Q: The target is ribosome maturation factor RimM.

Target sequence: MDDSSSINVGRILGPHGLWGALRIEVYTDVPHRFDVGNTLYIGAYPYQVSECSTSNAGHVTLSFHGITTQSQARTLIDQWITVPASEVPELPPGEFYHFQLLDLRVLTEEGEELGTVSDILETGSNDVYVVTGGSGEILIPALADVVKDIDLEKGVMLVSLPDGLR

Starting minibinder sequence: SMTPKMRRLIGWALSQLPEEHRRRMEELIRRFGNIPAIDIVATILKVPNGDPSDIDRFERRLEELAR

This is the structural model for those sequences.
């Protein structure tokens, strides 16, 4: 029921074709999220994926059982496609989805609170966490020597922050 | 285009490199102005833990984009 139970995985940009297919902006790095047969939510209602295609440019087009006309597709423009948080596959130890890291409290090993993770800059290698809400914005590289621990139960990211990054 | 905090991160990351690699990266950044900051960071953050060939690859990419 609550807002902590749903995760945005895509946003409906508009119809694709005449038969209810939808052009999707992707908001997830979970593999196979849009595979045929998966159940995804649009608003309060579950829909099962009937067709999924991706282009070389990375665009995703989805069809759902029960959404079969362009008129139906148009009613869904700008809506979010979501899944329950409980349906997200567990990652290997030490790996995290971006949604798990957002809003974590960032503390130094000495107990100084630096703020919370407000954004993640993807680099294709070690990402950079944007930490705000403290005395100013801090960019923290996701390096083992810098990010010492992530405790999702306590909602804390523990860092050893080099002086040059304050 | 580059924020003060991004410049600070780049400066710190460069300081973690062996001197030869740091000088190469600084020269590339100077020579190819308007490199997106995120591409600079992505390259620098690989080098401390990997093969300096990532700098070679970055240079070739920059030369292609400048054509």
């Amino acid at each position: 029921m609550d807002d902590s139970s749903s995760i945005n995985v895509g946003r409906i940009l508009g119809p694709h074709g005449l038969w209810g297919a939808l052009r999707i902006e992707v908001y997830t790095d979970v593999p196979h999220r849009f595979d045929v047969g998966n159940t995804l939510y649009i608003g309060a209602y579950p829909y099962q994926v009937s067709e999924c295609s991706t282009s070389n440019a990375g665009h995703v087009t989805l069809s759902f059982h029960g959404i079969t006309t362009q008129s139906q597709a148009r009613t869904l423009i700008d809506q979010w496609i979501t899944v329950p948080a409980s349906e997200v596959p567990e990652l290997p130890p030490g790996e995290f989805y971006h949604f798990q890291l957002l809003d974590l409290r960032v503390l130094t090993e000495e107990g100084e609170e630096l703020g919370t993770v407000s954004d993640i800059l993807e680099t294709g290698s070690n990402d950079v966490y944007v930490v705000t809400g403290g005395s100013g914005e801090i960019l923290i590289p996701a390096l083992a020597d810098v990010v010492k621990d992530i405790d999702l139960e306590k909602g804390v990211m523990l860092v050893s922050l080099p002086d040059g990054l304050r | 285009s580059m924020t003060p905090k991004m410049r600070r991160l780049i400066g710190w990351a460069l300081s973690q490199l062996p001197e030869e690699h740091r000088r190469r990266m600084e020269e590339l950044i100077r020579r190819f102005g308007n490199i997106p900051a995120i591409d600079i960071v992505a390259t620098i953050l690989k080098v401390p833990n990997g093969d300096p060939s990532d700098i070679d690859r970055f240079e070739r990419r920059l030369e292609e984009l400048a054509r």

A: All structures and binding effects discussed here are computed predictions, with no experimental measurement behind them.

Q: What does R8L/L9T do to the starting binder?

A: Computed binding goes down sharply. In the binder's first helix, L9 sits against a hydrophobic patch formed by target V128, L139, P141 and L165, while R8 only grazes target G164, L165 and R166. The candidate has no reliably modelled binding position. Threonine is probably too short and polar for the patch, though the two substitutions cannot be judged separately. The starting binder remains the parent sequence.

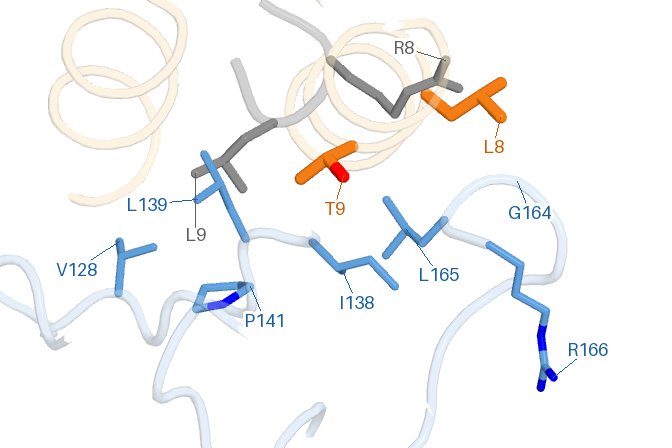
R8L/L9T is shown near target V128, L139, P141, L165 and R166, with old side chains gray, new ones orange and target residues blue. In every panel, a dashed line is a polar contact in that particular model; the text goes by what most predictions agree on, which may be fewer bonds.

Q: How does A42G fare?

A: Predicted affinity is higher. Alanine, in the binder's third helix, rests against target T123; glycine instead makes a backbone hydrogen bond to target S125. Removing the methyl group may let the backbone approach this target loop more closely. A42G joins the parent sequence.

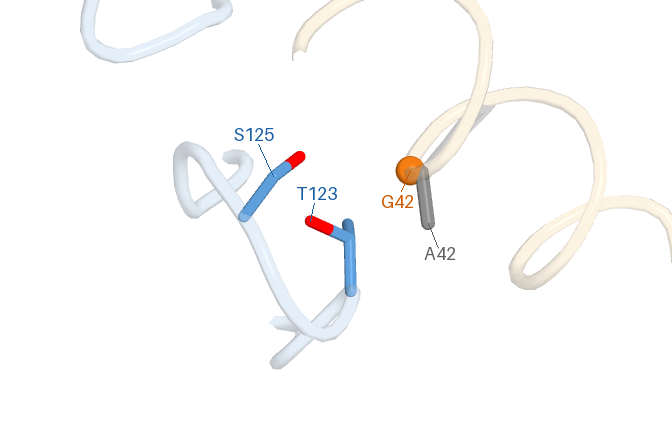
A42G is shown beside target T123 and S125.

Q: What about I38L, one turn away?

A: Computed binding goes up, and the substitution is kept. Isoleucine touches target L121 and T123, whereas leucine retains only the hydrophobic contact with L121. Elsewhere, binder K5 gains a hydrogen bond to the backbone of target R166. The binder may settle a little differently, but the local contacts do not explain the gain.

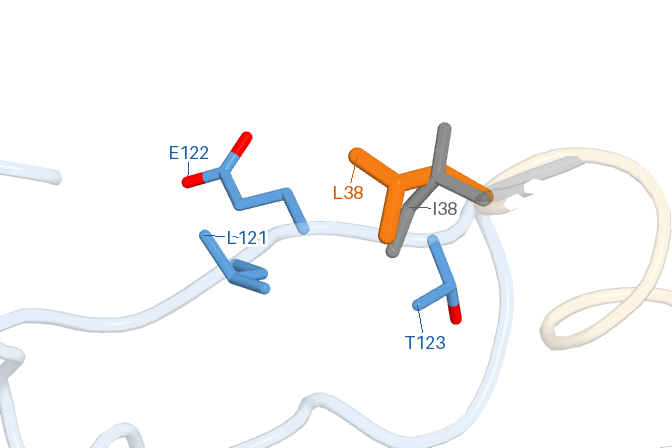
I38L is shown with target L121, E122 and T123.

Q: What happens with L45I/L65A?

A: Predicted affinity is about the same, so the parent sequence stays. In the third helix, binder L45 lies against target N126 and P141; isoleucine keeps N126 and exchanges P141 for L143, plausibly an even trade of nonpolar surfaces. Binder W12 also loses contact with target V146. Position 65, in the binder's fourth helix, has no persistent target contact with either side chain.

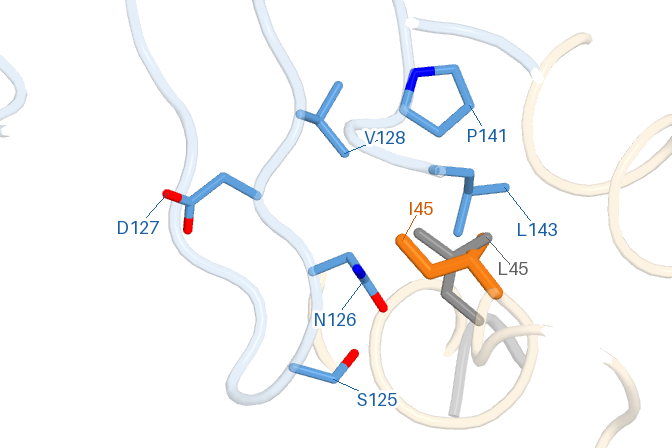
L45I is shown near target N126, P141 and L143.

Q: And L9I/L45N?

A: This candidate has much lower predicted affinity and is set aside. Both binder leucines touch target P141 in the parent sequence, but the new complex is too uncertain to describe. Isoleucine branches closer to the backbone and may fit the hydrophobic patch poorly, while asparagine puts a polar amide where a nonpolar group was. Either or both could be responsible.

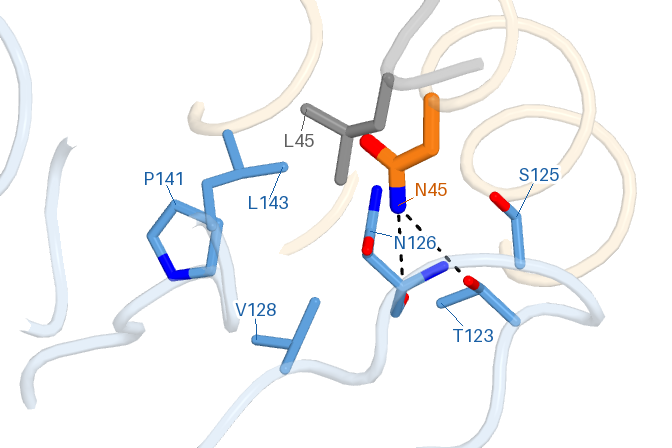
L45N is shown with target N126, V128, P141 and L143.

Q: What do the charge changes in L9K/K46E do?

A: Computed binding falls steeply, and neither is kept. Binder L9 loses its purely hydrophobic side chain, and K46, which lies against target S125, reverses charge. No dependable placement emerges for the candidate. Burying lysine among target V128, L139, P141 and L165 would probably be costly, although K46E may contribute too.

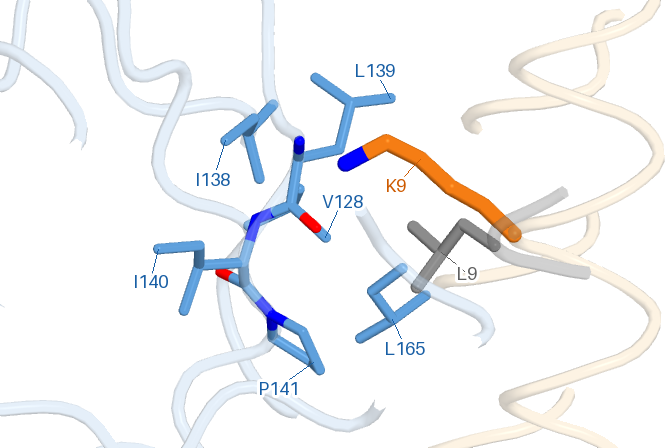
L9K is laid onto the parent sequence's pose, near target V128, L139, P141 and L165.

Q: How does W12M/L45T compare?

A: Predicted affinity is far lower, so the parent sequence is unchanged. Binder W12, in the first helix, spreads across target P141, L143, V146, P162 and L165, while L45 meets target N126 and P141. Where the candidate would sit is unclear. Methionine lacks the broad ring and threonine is smaller and more polar than leucine, so together they may remove too much hydrophobic surface.

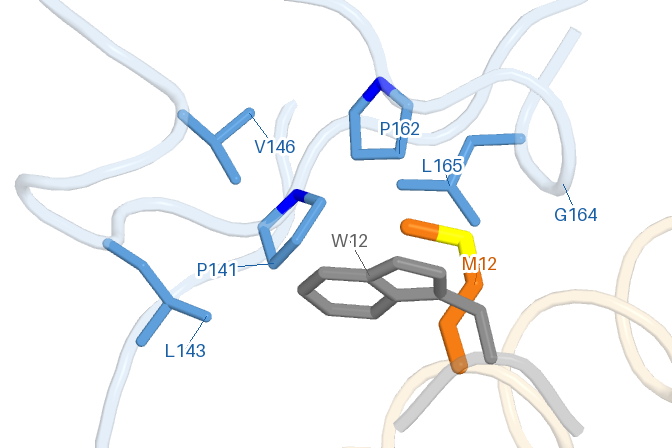
W12M is laid onto the parent sequence's pose, among target P141, L143, V146, P162 and L165.

Q: What is the effect of K5A?

A: Computed binding goes up. Lysine, in the first helix, hydrogen-bonds to the backbones of target E137 and R166. Alanine cannot, yet it preserves the packing against target E137 and L139, and binder R8 now bonds to the E137 backbone. A small, helix-favoring residue may be enough here. The contacts explain this only partly, since binder W12 loses target V146 and binder L45 loses target N126 and P141. K5A is carried forward.

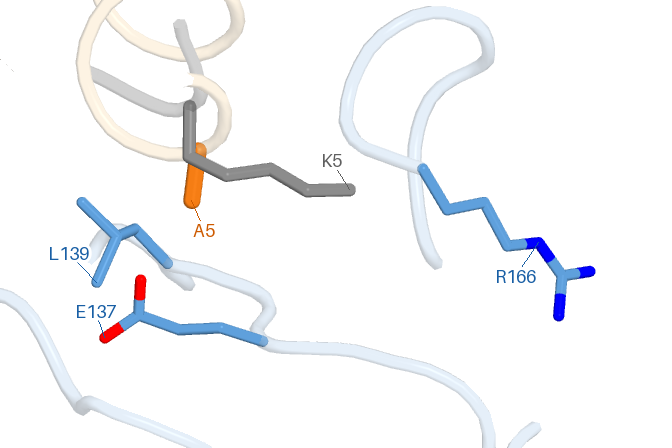
K5A is shown with target E137, L139 and R166.

Q: What if isoleucine returns, with L38I?

A: Predicted affinity hardly moves. Isoleucine adds target T123 to the existing L121 contact, and binder L45 regains target P141, without evident benefit. Leucine's earlier advantage may therefore depend on the surrounding sequence. The parent sequence keeps L38.

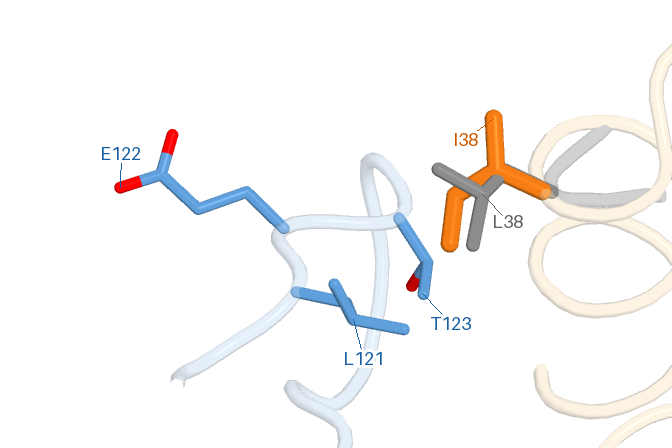
L38I is shown beside target L121, E122 and T123.

Q: How about L9W on its own?

A: There is a large drop in computed binding, so L9 stays. Tryptophan still touches target V128 and L139 and reaches T123, but gives up P141 and L165. Binder A5 also loses target L139, and binder G42 loses its hydrogen bond to target S125. The ring seems too bulky to occupy leucine's place without disturbing the interface around it.

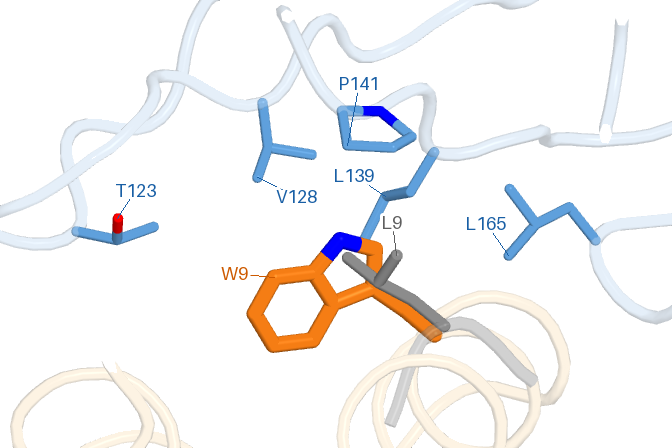
L9W is shown among target T123, V128, L139, P141 and L165.

Q: What comes of A13L/D54A?

A: Predicted affinity is higher, and both enter the parent sequence. Neither original residue has a lasting target contact. The new L13, in the first helix, brushes target L143, while A54, in the fourth, still makes no steady contact. Binder L45 now meets target N126 and L143, and binder R8 bonds to the backbone of target R166. In exchange, binder R8, W12 and G42 lose their links to target L165, P141 and S125, respectively. Better hydrophobic coverage of L143 is a possible reason, but neither substitution can take the credit alone.

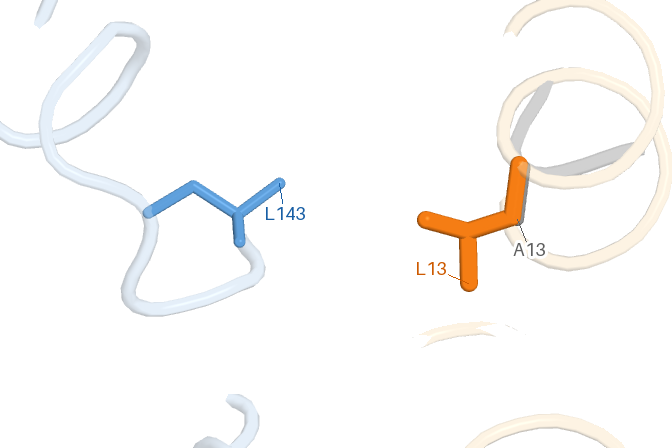
A13L is shown next to target L143.

Q: What does P48I do?

A: It raises computed binding and is retained. Proline, in the binder's third helix, has no consistent target contact, and isoleucine just reaches target L143. That light touch may help. So might a more regular helix, because isoleucine has the backbone amide hydrogen that proline lacks.

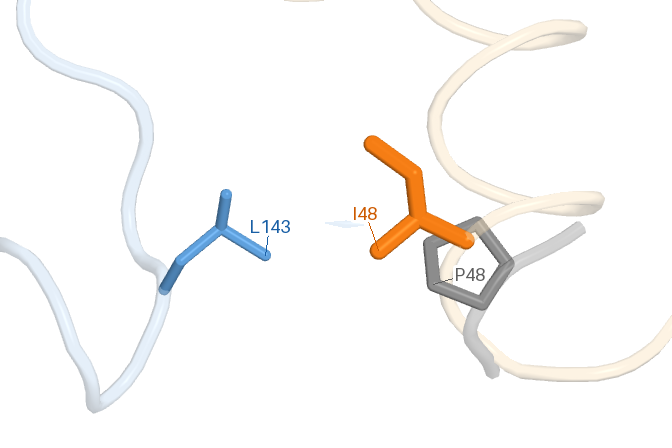
P48I is shown next to target L143.

Q: And a shorter side chain, with L38V?

A: Computed binding is essentially unchanged. Valine rests on target L121 as leucine does, and binder V41 picks up target T123. The smaller hydrophobic residue appears sufficient, but it is not adopted.

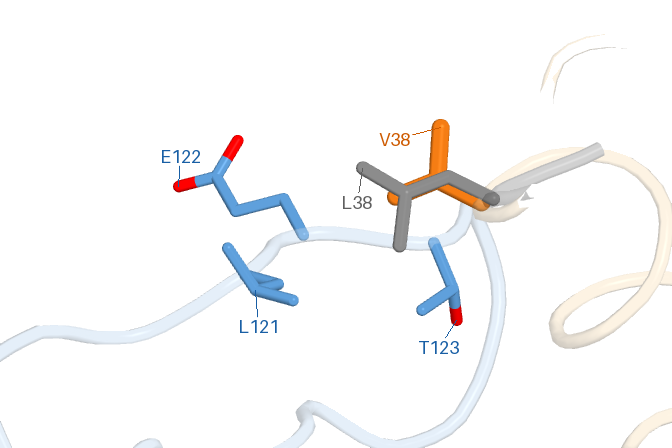
L38V is shown with target L121, E122 and T123.

Q: How does L13K turn out?

A: Predicted affinity is much lower, and L13 is kept. Leucine only skims target L143, yet with lysine the binder cannot be placed with any certainty. Losing so light a contact hardly explains the size of the effect. A charge beside the hydrophobic interface, or disturbed packing within the binder, might.

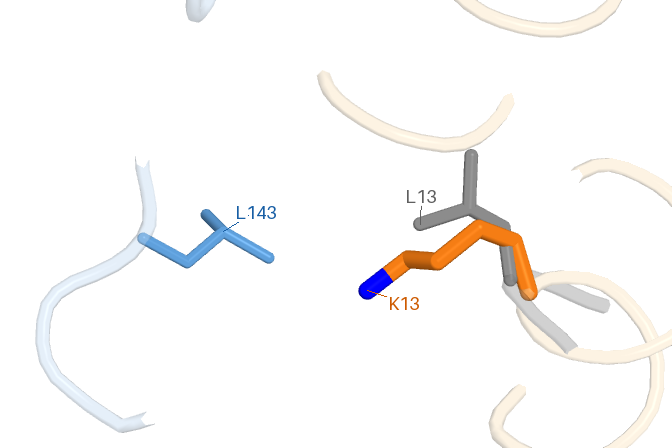
L13K is shown beside target L143.

Q: What about T3V?

A: Computed binding stays level. Threonine, in the loop before the binder's first helix, grazes target E137, while valine has no regular partner on the target. Binder M2 gains contact with target V130 and a backbone hydrogen bond to E137. This end of the binder may rearrange at little cost, and the parent sequence keeps T3.

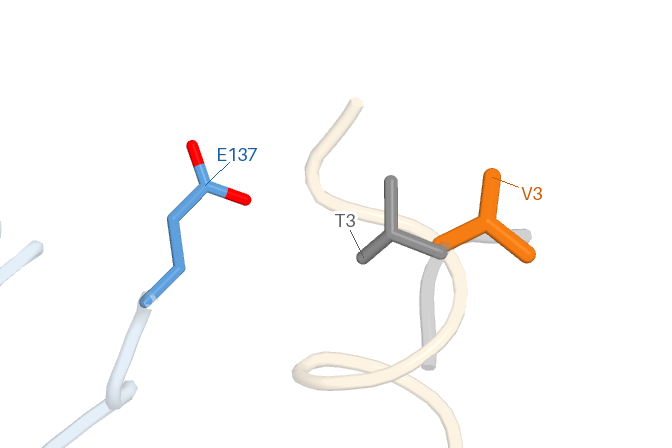
T3V is shown near target E137.

Q: What happens with L38R?

A: Predicted affinity is similar, and the substitution is not carried forward. Arginine gives up leucine's packing on target L121 and lightly touches E122 and T123, while binder V41 again gains target T123. The position is probably exposed enough for a charged group to remain in water.

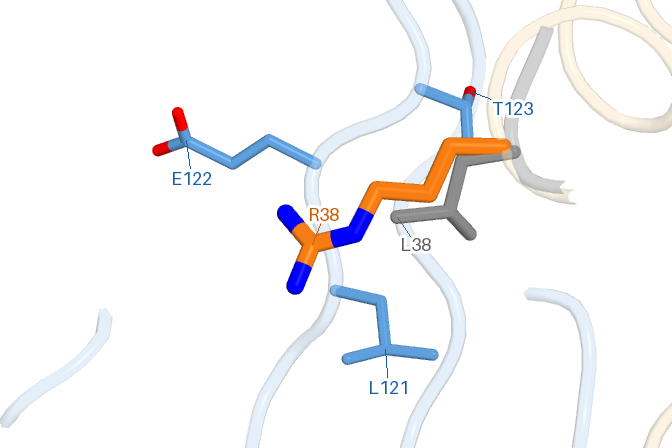
L38R is shown with target L121, E122 and T123.

Q: What is the result for L9Y?

A: Computed binding goes down a long way, so leucine remains. Tyrosine touches the same target residues, V128, L139, P141 and L165, but its neighbors shift. Binder A5 loses target L139, binder R8 loses its bond to target R166, and binder W12 trades target L143 for P141. Binder V41 gains target T123. The larger ring or its hydroxyl may suit the patch poorly, even though the partners are the same.

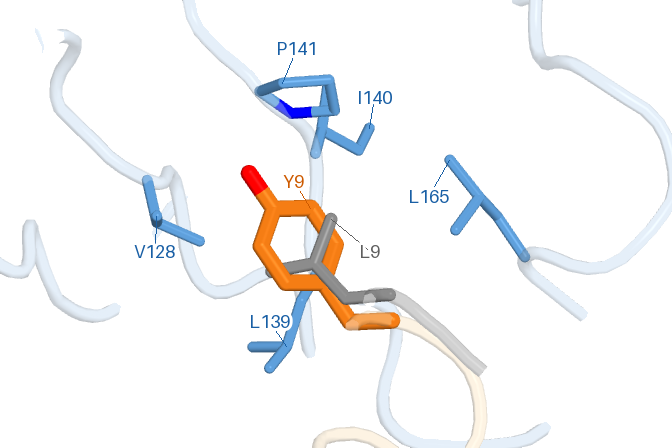
L9Y is shown among target V128, L139, P141 and L165.

Q: And W12Y/N34D?

A: There is little change in predicted affinity, and the parent sequence stands. Tyrosine keeps tryptophan's contacts with target P162 and L165 but loses L143 and V146, while binder L13 gains target P141. Binder position 34, in a loop, has no stable target contact before or after. In this pairing, a smaller aromatic ring seems to cover enough of the surface.

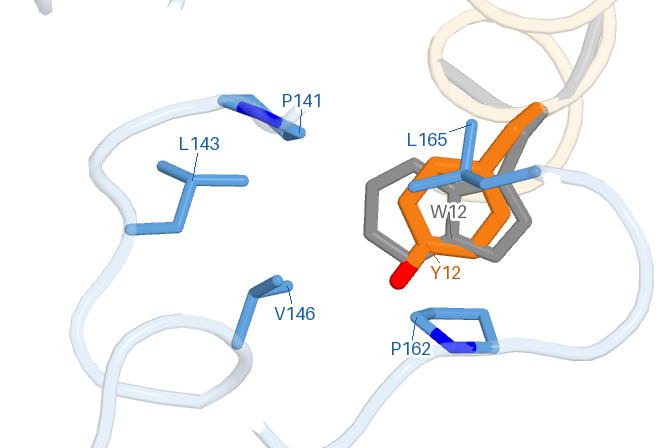
W12Y is shown with target P141, L143, V146, P162 and L165.

Q: Which design is best overall?

A: The one carrying K5A/A13L/I38L/A42G/P48I/D54A. Its predicted affinity is far higher than the starting binder's, and its interface is modelled with confidence.

Final sequence: SMTPAMRRLIGWLLSQLPEEHRRRMEELIRRFGNIPALDIVGTILKVINGDPSAIDRFERRLEELAR

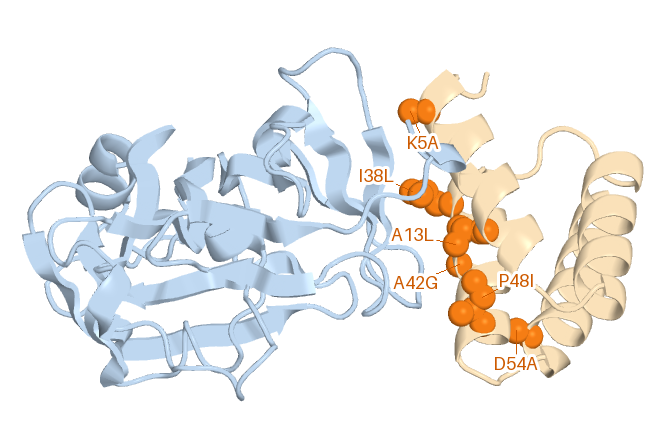
The whole final complex is shown with the target pale blue, the binder pale orange and side chains that differ from the start as orange spheres.

Q: What does this target want from a binder?

A: The predictions favor a hydrophobic face on the first helix, centered on leucine at binder position 9 against target V128, L139, P141 and L165. Beside it, they favor an aromatic residue at 12 over target P162 and L165, alanine at 5 and leucine at 13, the last introduced together with D54A. Binder M6 adds packing on target L139, and binder R8 hydrogen-bonds to the backbones of target E137 and R166.

On the third helix, they favor glycine at 42, isoleucine over proline at 48, and a hydrophobic residue at 45 against target N126 and L143. Binder K46 rests on target S125, and binder N49 hydrogen-bonds to target S125 and N126. Position 38 is permissive, accepting leucine, isoleucine, valine or arginine.

The clearest things to avoid are large aromatic rings at binder position 9 and lysine at 13. Threonine, isoleucine or lysine at 9, methionine at 12 and polar residues at 45 also accompany much lower predicted affinity, as do R8L and K46E, but only in paired substitutions, so their individual costs remain uncertain.